# A nanobody against an SCP domain protein from Actinomycetes

The surface that this nanobody covers on its target, an SCP domain-containing protein from Actinomycetes, centres on a short helix with exposed hydrophobic side chains. A loop leads into the helix, and another, carrying acidic residues, leads out to a strand near the C-terminus.

Target sequence: MENKVVSLVNVERARRGLGRLRIDERLRRSARGHSEDMAERDYFAHQGPRGLSPFERMLAAGVEEPAGENIACGQDTPAQVVHAWMQSVPHRRNILHKDFGTIGVGLYVHAGIPWWTQNFGY

Starting nanobody: EVQLVESGGGLVQPGRSLTLSCAASGFTISKYAMGWYRQAPGKQRELVAAIMKRGTFYADSVKGRFTISRDNAKNSIYLQMNSLRPEDTALYYCAALKKTRGGLIIYWGQGTQVTVSS

Predicted structure:
Amino acid sequence: MENKVVSLVNVERARRGLGRLRIDERLRRSARGHSEDMAERDYFAHQGPRGLSPFERMLAAGVEEPAGENIACGQDTPAQVVHAWMQSVPHRRNILHKDFGTIGVGLYVHAGIPWWTQNFGY
Amino acid sequence: EVQLVESGGGLVQPGRSLTLSCAASGFTISKYAMGWYRQAPGKQRELVAAIMKRGTFYADSVKGRFTISRDNAKNSIYLQMNSLRPEDTALYYCAALKKTRGGLIIYWGQGTQVTVSS
Repeated sequence: MENKVVSLVNVERARRGLGRLRIDERLRRSARGHSEDMAERDYFAHQGPRGLSPFERMLAAGVEEPAGENIACGQDTPAQVVHAWMQSVPHRRNILHKDFGTIGVGLYVHAGIPWWTQNFGY
Repeated sequence: EVQLVESGGGLVQPGRSLTLSCAASGFTISKYAMGWYRQAPGKQRELVAAIMKRGTFYADSVKGRFTISRDNAKNSIYLQMNSLRPEDTALYYCAALKKTRGGLIIYWGQGTQVTVSS
């Protein structure tokens, strides 16, 4: 499911003449950790109760140049979550950012509810 | 030896602008990720903006209003804050972020107060 999200993101980028985002496993680890943290601690935000921003989480995972984050909760399929992000101006700006080069997607399912995090790097 | 000194804070009306400055000494800023954080009373400290060798990172709450920049010759970073709102009221900190094998070390300035109030 995570890799399908990346594939769909790259379809959207290709339609607009943008370069493909490459999967970075460090970004995936950071994204998975955040999806789990949001679900387990019951919050929906970029910065959790432990005080770490997406920037700090990605740096700590070894990412060289963190660039952005999108989050979502409740969409059951890759197509649904990519569609939802593309309908939102701030989220679409991350997906279509011409300077981003890497991506990692993290899915965590808790009590039947999917939590999605999408981390980007330069 | 490492010092970060913020300036430019103050009291301003909503909708106005401020520029914060941070002068670094004891290290070369071009070799580090540099950032601005803020902490409002009773809230967690949060990242506002960061600048790296090739790009920038912004919190969603400030995108389109705030701009981070760097002057390597002056060994300084800046935060241009436009369209200020009361919720931007906070103590603003300059930070240098050093990646280590086991995590991240953050060097902090003392902070400069920004108050947005009518």

All structures and effects described here are computed, not measured. Residues are numbered sequentially along each chain, without an antibody numbering scheme, and belong to the nanobody unless marked as the target's. Each candidate is made from, and compared with, the parent sequence, the best design up to that point.

## The helix face and the adjoining strand

The first candidate changes Leu97 to Asn and Leu104 to Ile in CDR3, and predicted binding is greatly reduced. In the parent, both leucines lie against target Leu59, with Leu97 also meeting target Phe55 and Leu104 target Glu56. The candidate cannot be placed reliably on the target. An amide may suit this oily patch poorly, but either mutation could be responsible.

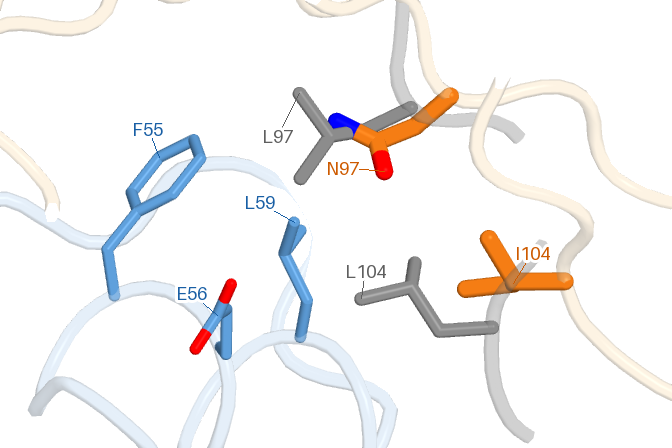
Leu97 to Asn and Leu104 to Ile, overlaid on the parent's pose, with old side chains gray, new ones orange and target Phe55, Glu56 and Leu59 blue. The close-ups each come from a single predicted structure, whose polar contacts are dashed; some don't hold up in repeat predictions, and the text doesn't count them.

With Phe57 to Asp in CDR2 and Leu104 to Tyr in CDR3, the design ranks far lower. The Phe57 ring normally covers target Pro54, Phe55, Pro66 and Ala67, and the altered nanobody gives no trustworthy complex. Burying a carboxylate there is probably costly, although the larger tyrosine could also crowd the helix.

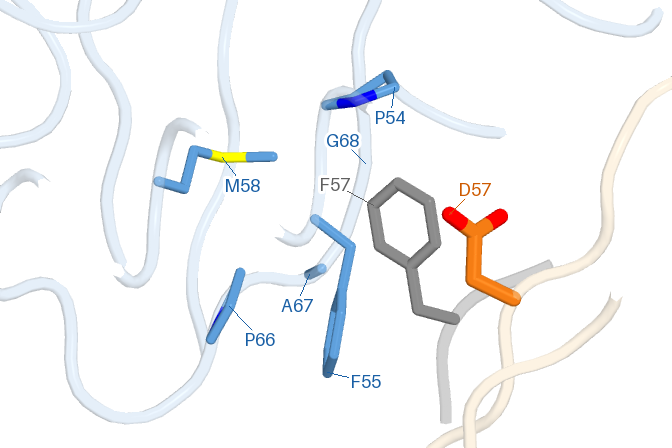
Phe57 to Asp among target Pro54, Phe55, Pro66 and Ala67.

Changing Lys99 to Tyr in CDR3 makes the modelled interaction weaker. The lysine rests against target Leu59, while the tyrosine's contacts are unknown because the binding mode becomes uncertain. A rigid ring may fit the end of the helix less well than a flexible, positively charged chain.

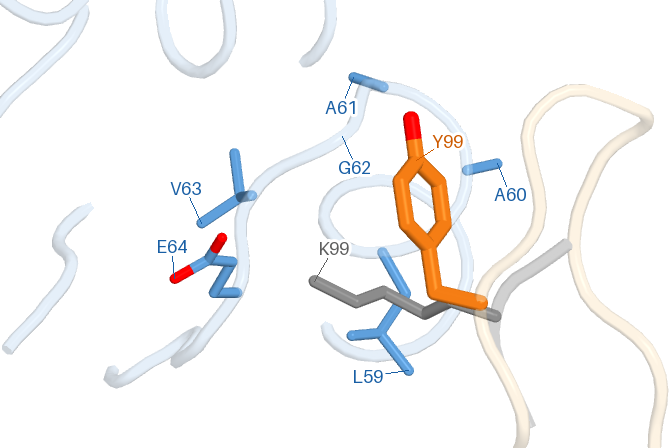
Lys99 to Tyr beside the target stretch from Leu59 to Glu64.

Ala50 to Phe, in CDR2, has a strongly negative predicted effect. The alanine methyl sits directly against target Phe55, and no dependable arrangement emerges with a ring in its place. Lack of room is the likely cause.

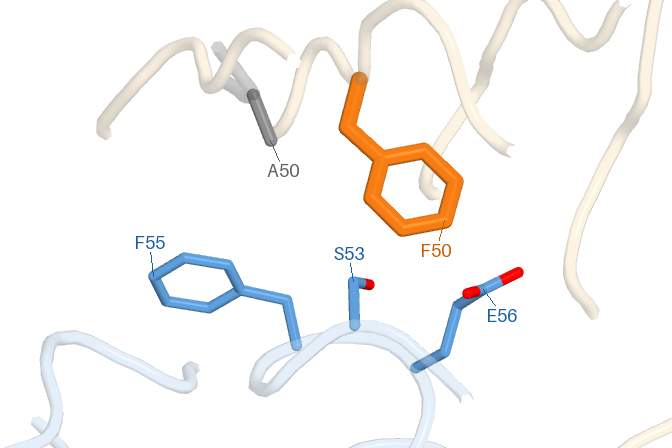
Ala50 to Phe next to target Ser53, Phe55 and Glu56.

The candidate carrying Ala50 to Ser is predicted to bind much more weakly. Its position on the target is also unresolved. Serine is only a little larger than alanine, so the spot against target Phe55 appears to require a nonpolar group as well as a small one.

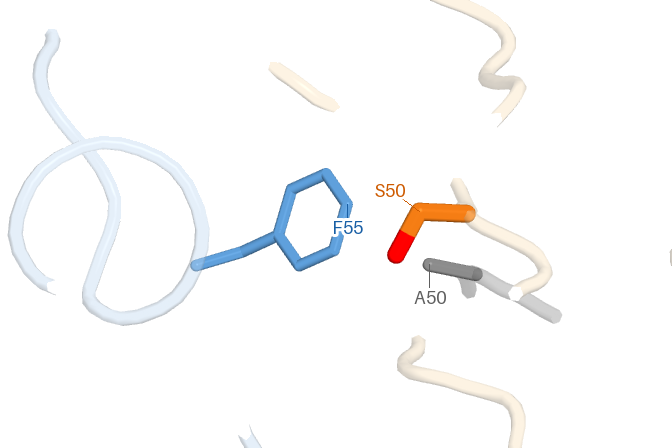
Ala50 to Ser facing target Phe55.

When Phe57 is changed to Ile, predicted binding is sharply reduced. No clear binding mode replaces the ring's contacts between the target's helix and strand. Hydrophobicity alone seems insufficient here, perhaps because a branched side chain cannot reproduce a broad, flat face.

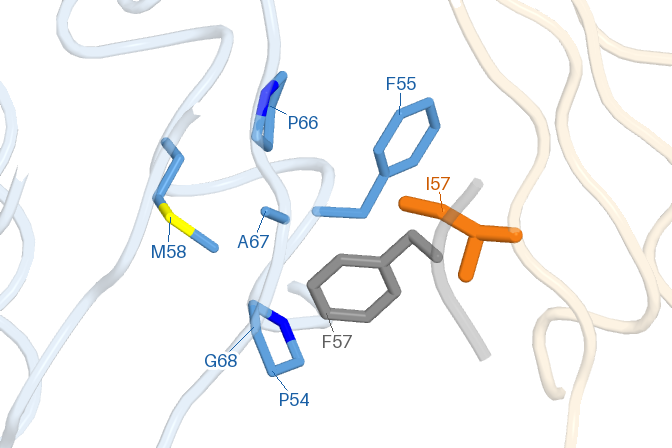
Phe57 to Ile with target Pro54, Phe55, Met58, Pro66, Ala67 and Gly68.

## CDR3 and the end of the helix

Leu97 to His is paired with Ile106 to Thr, and the modelled interaction gets much stronger. Where the leucine touched target Phe55 and Leu59, His97 rests on the latter. Ile106 only grazed target Glu56, Thr106 makes no lasting contact, and framework Tyr37 loses its hydrogen bond to that glutamate. These contacts do not explain the gain, and neither mutation can be credited alone. Both enter the parent sequence.

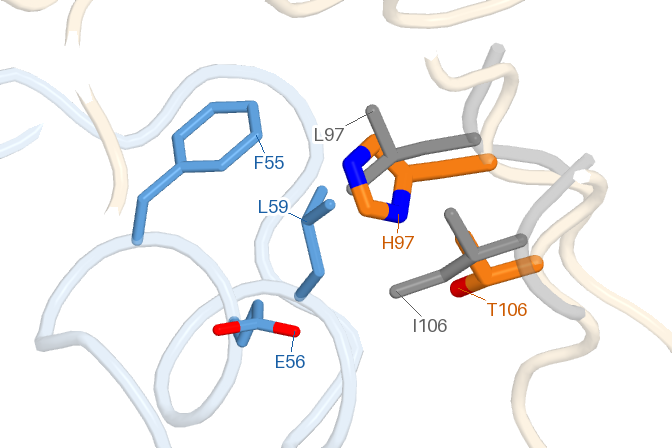
Leu97 to His and Ile106 to Thr near target Phe55, Glu56 and Leu59.

The next candidate combines Lys99 to Arg, Leu104 to Val and Ile105 to Glu, and predicted binding is improved. Lys99 had only glancing contact with the helix end and the following loop. Arg99 forms hydrogen bonds to the backbone of target Leu59 and Val63 and lies against target Gly62. Val104 keeps the contact with target Leu59, and position 105 has no persistent partner before or after.

Carbonyl groups left free at the end of a helix are natural acceptors for a guanidinium group, so arginine is a plausible source of the gain, though it is not tested alone. All three mutations are carried forward.

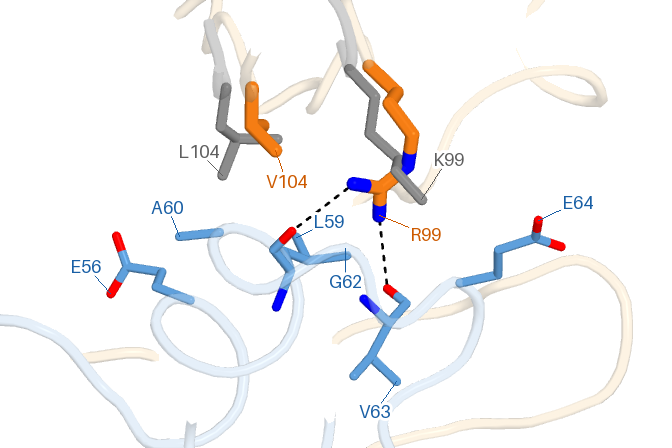
Lys99 to Arg and Leu104 to Val with target Glu56, Leu59, Gly62 and Val63.

## CDR2 and the acidic loop

With Gly55 changed to Ala, the nanobody ranks far lower. The glycine backbone forms a hydrogen bond to target Glu65 in this parent, whereas the alanine version has no well-defined complex. Glycine permits backbone angles that other residues resist, and the CDR2 turn may depend on them.

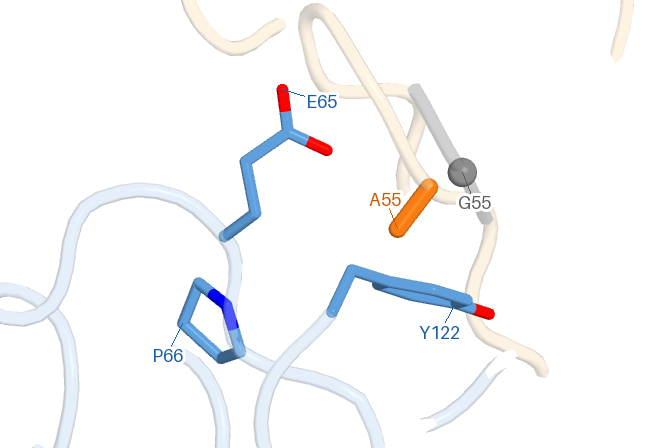
Gly55 to Ala, overlaid on the parent's pose, near target Glu65, Pro66 and Tyr122.

Met52 to Val yields a candidate predicted to bind more tightly. Valine retains methionine's contacts with target Phe55 and Glu65 and exchanges target Pro66 for Tyr122. Target Phe55 also gains a contact with Ala33 of CDR1 and loses one that His97 makes in the parent. A compact, less flexible side chain may let the surfaces settle together more easily. Val52 joins the parent sequence.

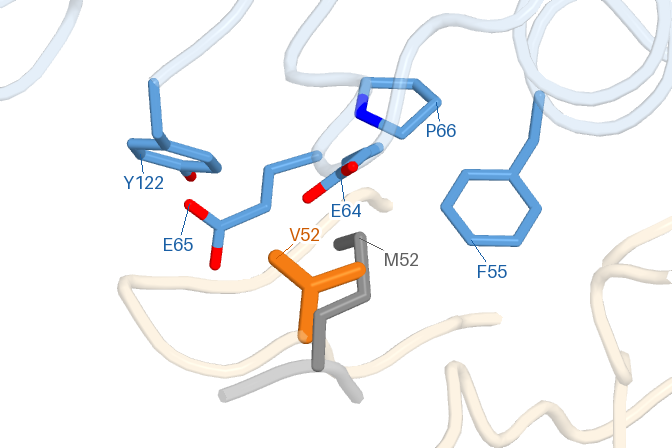
Met52 to Val among target Phe55, Glu65, Pro66 and Tyr122.

Arg54 to Gln together with Phe57 to Thr makes the modelled interaction much weaker. Gln54 hydrogen-bonds to target Glu65, but lacks arginine's salt bridge to it and the bond to the backbone of target Tyr122. Thr57 offers a hydrogen bond to the backbone of target Ala67 in place of the ring's broad coverage. The new polar contacts apparently cannot repay these losses, whose separate costs are unknown.

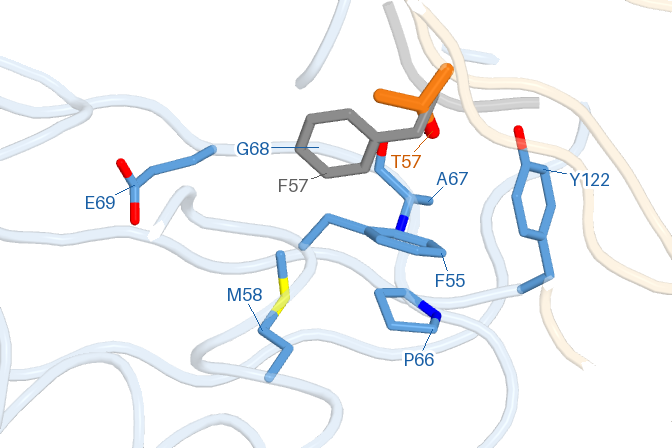
Phe57 to Thr beside target Phe55, Met58, Pro66, Ala67 and Gly68.

For Val52 to Gly with Phe57 to Tyr, the predicted effect is strongly negative. Glycine gives up valine's contacts with target Phe55 and Tyr122 and only brushes target Glu65. Tyrosine preserves much of the ring's footprint but loses target Met58 and Pro66, and farther away Arg99 loses its bond to target Leu59. A cavity at position 52 is a reasonable explanation, though the added hydroxyl may contribute.

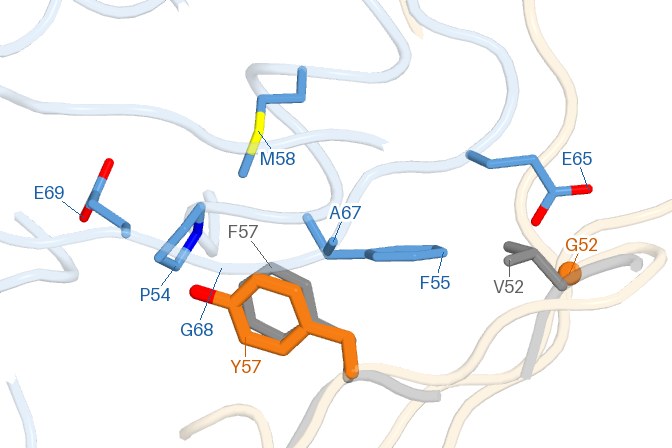
Val52 to Gly and Phe57 to Tyr with target Pro54, Phe55, Glu65 and Ala67.

## Around the target's exposed phenylalanine

Mutating His97 to Ile reduces predicted binding. Isoleucine keeps the contact with target Leu59 and adds target Phe55, and Tyr37 regains its bond to target Glu56. However, Phe57 loses target Met58 and Pro66, and framework Gln44 loses a bond to the backbone of target Gly48. Extra local packing may shift the whole nanobody at the expense of distant contacts.

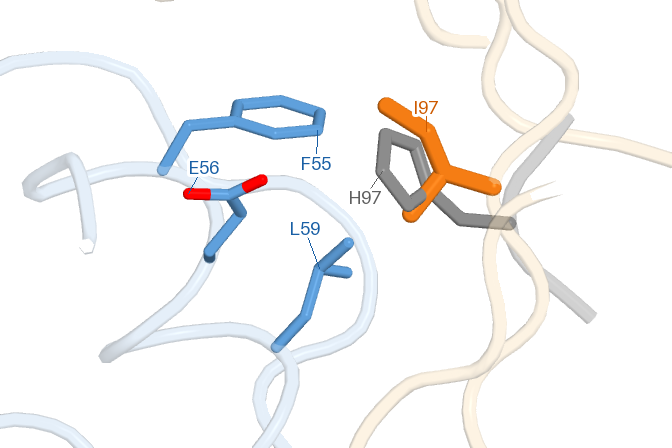
His97 to Ile against target Phe55, Glu56 and Leu59.

A candidate with Ala50 to Leu, Val52 to Tyr and Phe57 to Gln ranks far below the parent. All three original residues touch target Phe55, and their replacements leave the complex poorly defined. Crowding at positions 50 and 52 and loss of the ring at 57 are all possible causes.

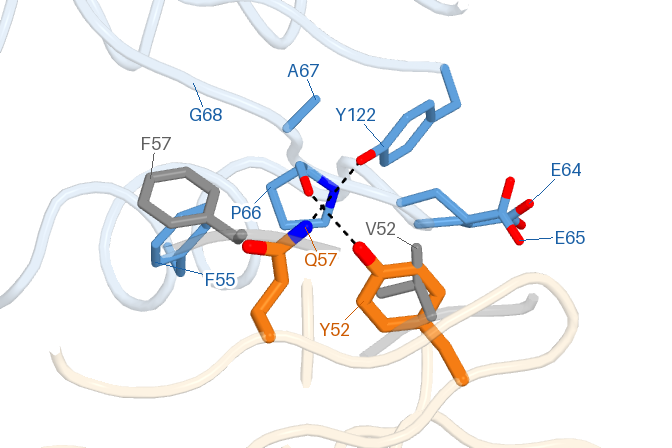
Val52 to Tyr and Phe57 to Gln near target Phe55, Glu65, Pro66 and Tyr122.

## The CDR2 turn and the target's C-terminus

After Gly55 is changed to Val, predicted binding is greatly reduced. In the current parent the glycine only skims target Tyr122, yet with valine the nanobody finds no reliable placement. As with alanine, this suggests a problem of loop shape more than a lost contact.

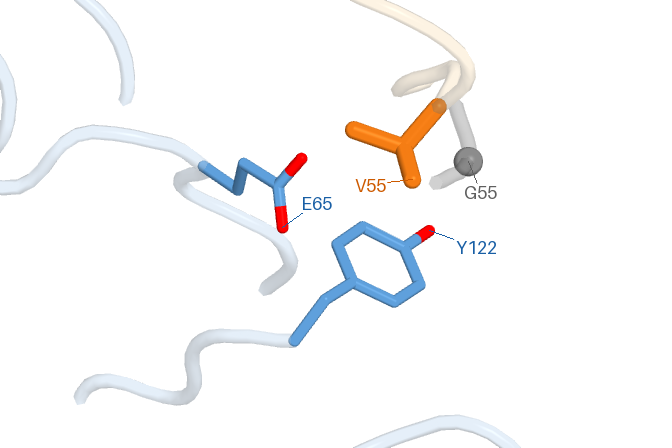
Gly55 to Val beside target Glu65 and Tyr122.

Combining Gly55 to Val with His97 to Trp leaves the modelled interaction far weaker. The complex is too uncertain to show whether tryptophan keeps histidine's contact with target Leu59. Since Val55 alone causes a large drop, little can be learned about Trp97.

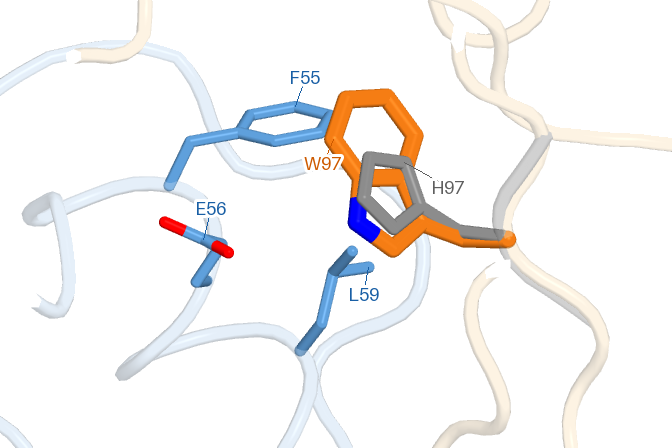
His97 to Trp, overlaid on the parent's pose, with target Phe55, Glu56 and Leu59.

The Gly55 to Ile candidate is predicted to bind much more weakly. Again the turn beside target Tyr122 cannot be positioned with confidence. Alanine, valine and isoleucine behave alike, which suggests that even a methyl group is too much here.

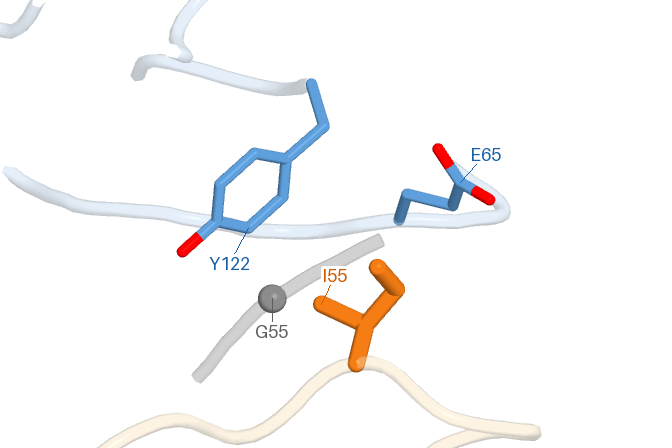
Gly55 to Ile near target Glu65 and Tyr122.

Arg54 to Asp has a negative predicted effect. The backbone hydrogen bond to target Glu65 survives, but the salt bridge and the contacts with target Tyr122 disappear, and framework Leu47 loses target Phe55. Replacing an attractive charge pair with neighbouring carboxylates probably outweighs the new contacts elsewhere, such as a bond from Tyr37 to target Ser53.

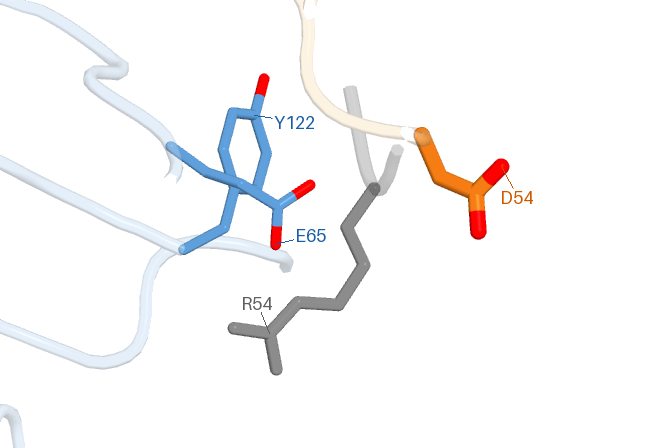
Arg54 to Asp with target Glu65 and Tyr122.

## The interface as a whole

The best design overall is the parent established by Met52 to Val, which also carries Leu97 to His, Lys99 to Arg, Leu104 to Val, Ile105 to Glu and Ile106 to Thr. It ranks far higher than the starting nanobody, and its interface is predicted with confidence.

Final nanobody: EVQLVESGGGLVQPGRSLTLSCAASGFTISKYAMGWYRQAPGKQRELVAAIVKRGTFYADSVKGRFTISRDNAKNSIYLQMNSLRPEDTALYYCAAHKRTRGGVETYWGQGTQVTVSS

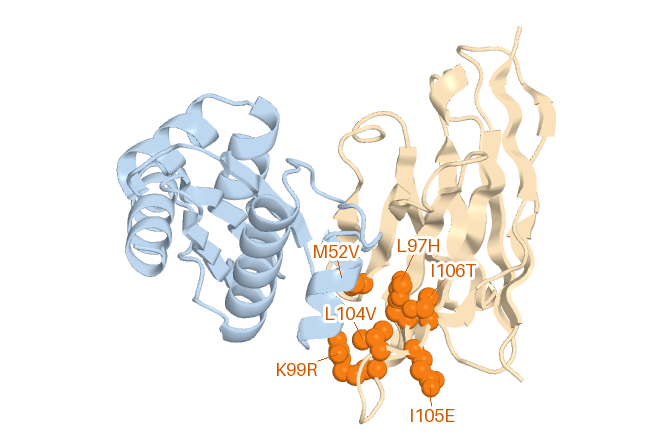
The final complex, with the target pale blue, the nanobody pale orange and side chains that differ from the start as orange spheres.

The predictions favor a closely fitted nonpolar surface around target Phe55, built from a small alanine at 50, a compact valine at 52 and a phenylalanine ring at 57, supported by Ala33 and Leu47. Against target Leu59 they prefer histidine to isoleucine at 97 and accommodate valine at 104.

At the rim, they favor long, positively charged hydrogen-bond donors: Arg54 for target Glu65 and Tyr122 and, on less direct evidence, Arg99 for the backbone at the helix end. Framework Gln44, Arg45 and Asp60, which were never varied, add hydrogen bonds to the target loop from His46 to Pro49.

The changes to avoid, according to the predictions, are bulk or polarity at 50, loss of the phenylalanine at 57, a negative charge at 54 and a side chain in place of Gly55.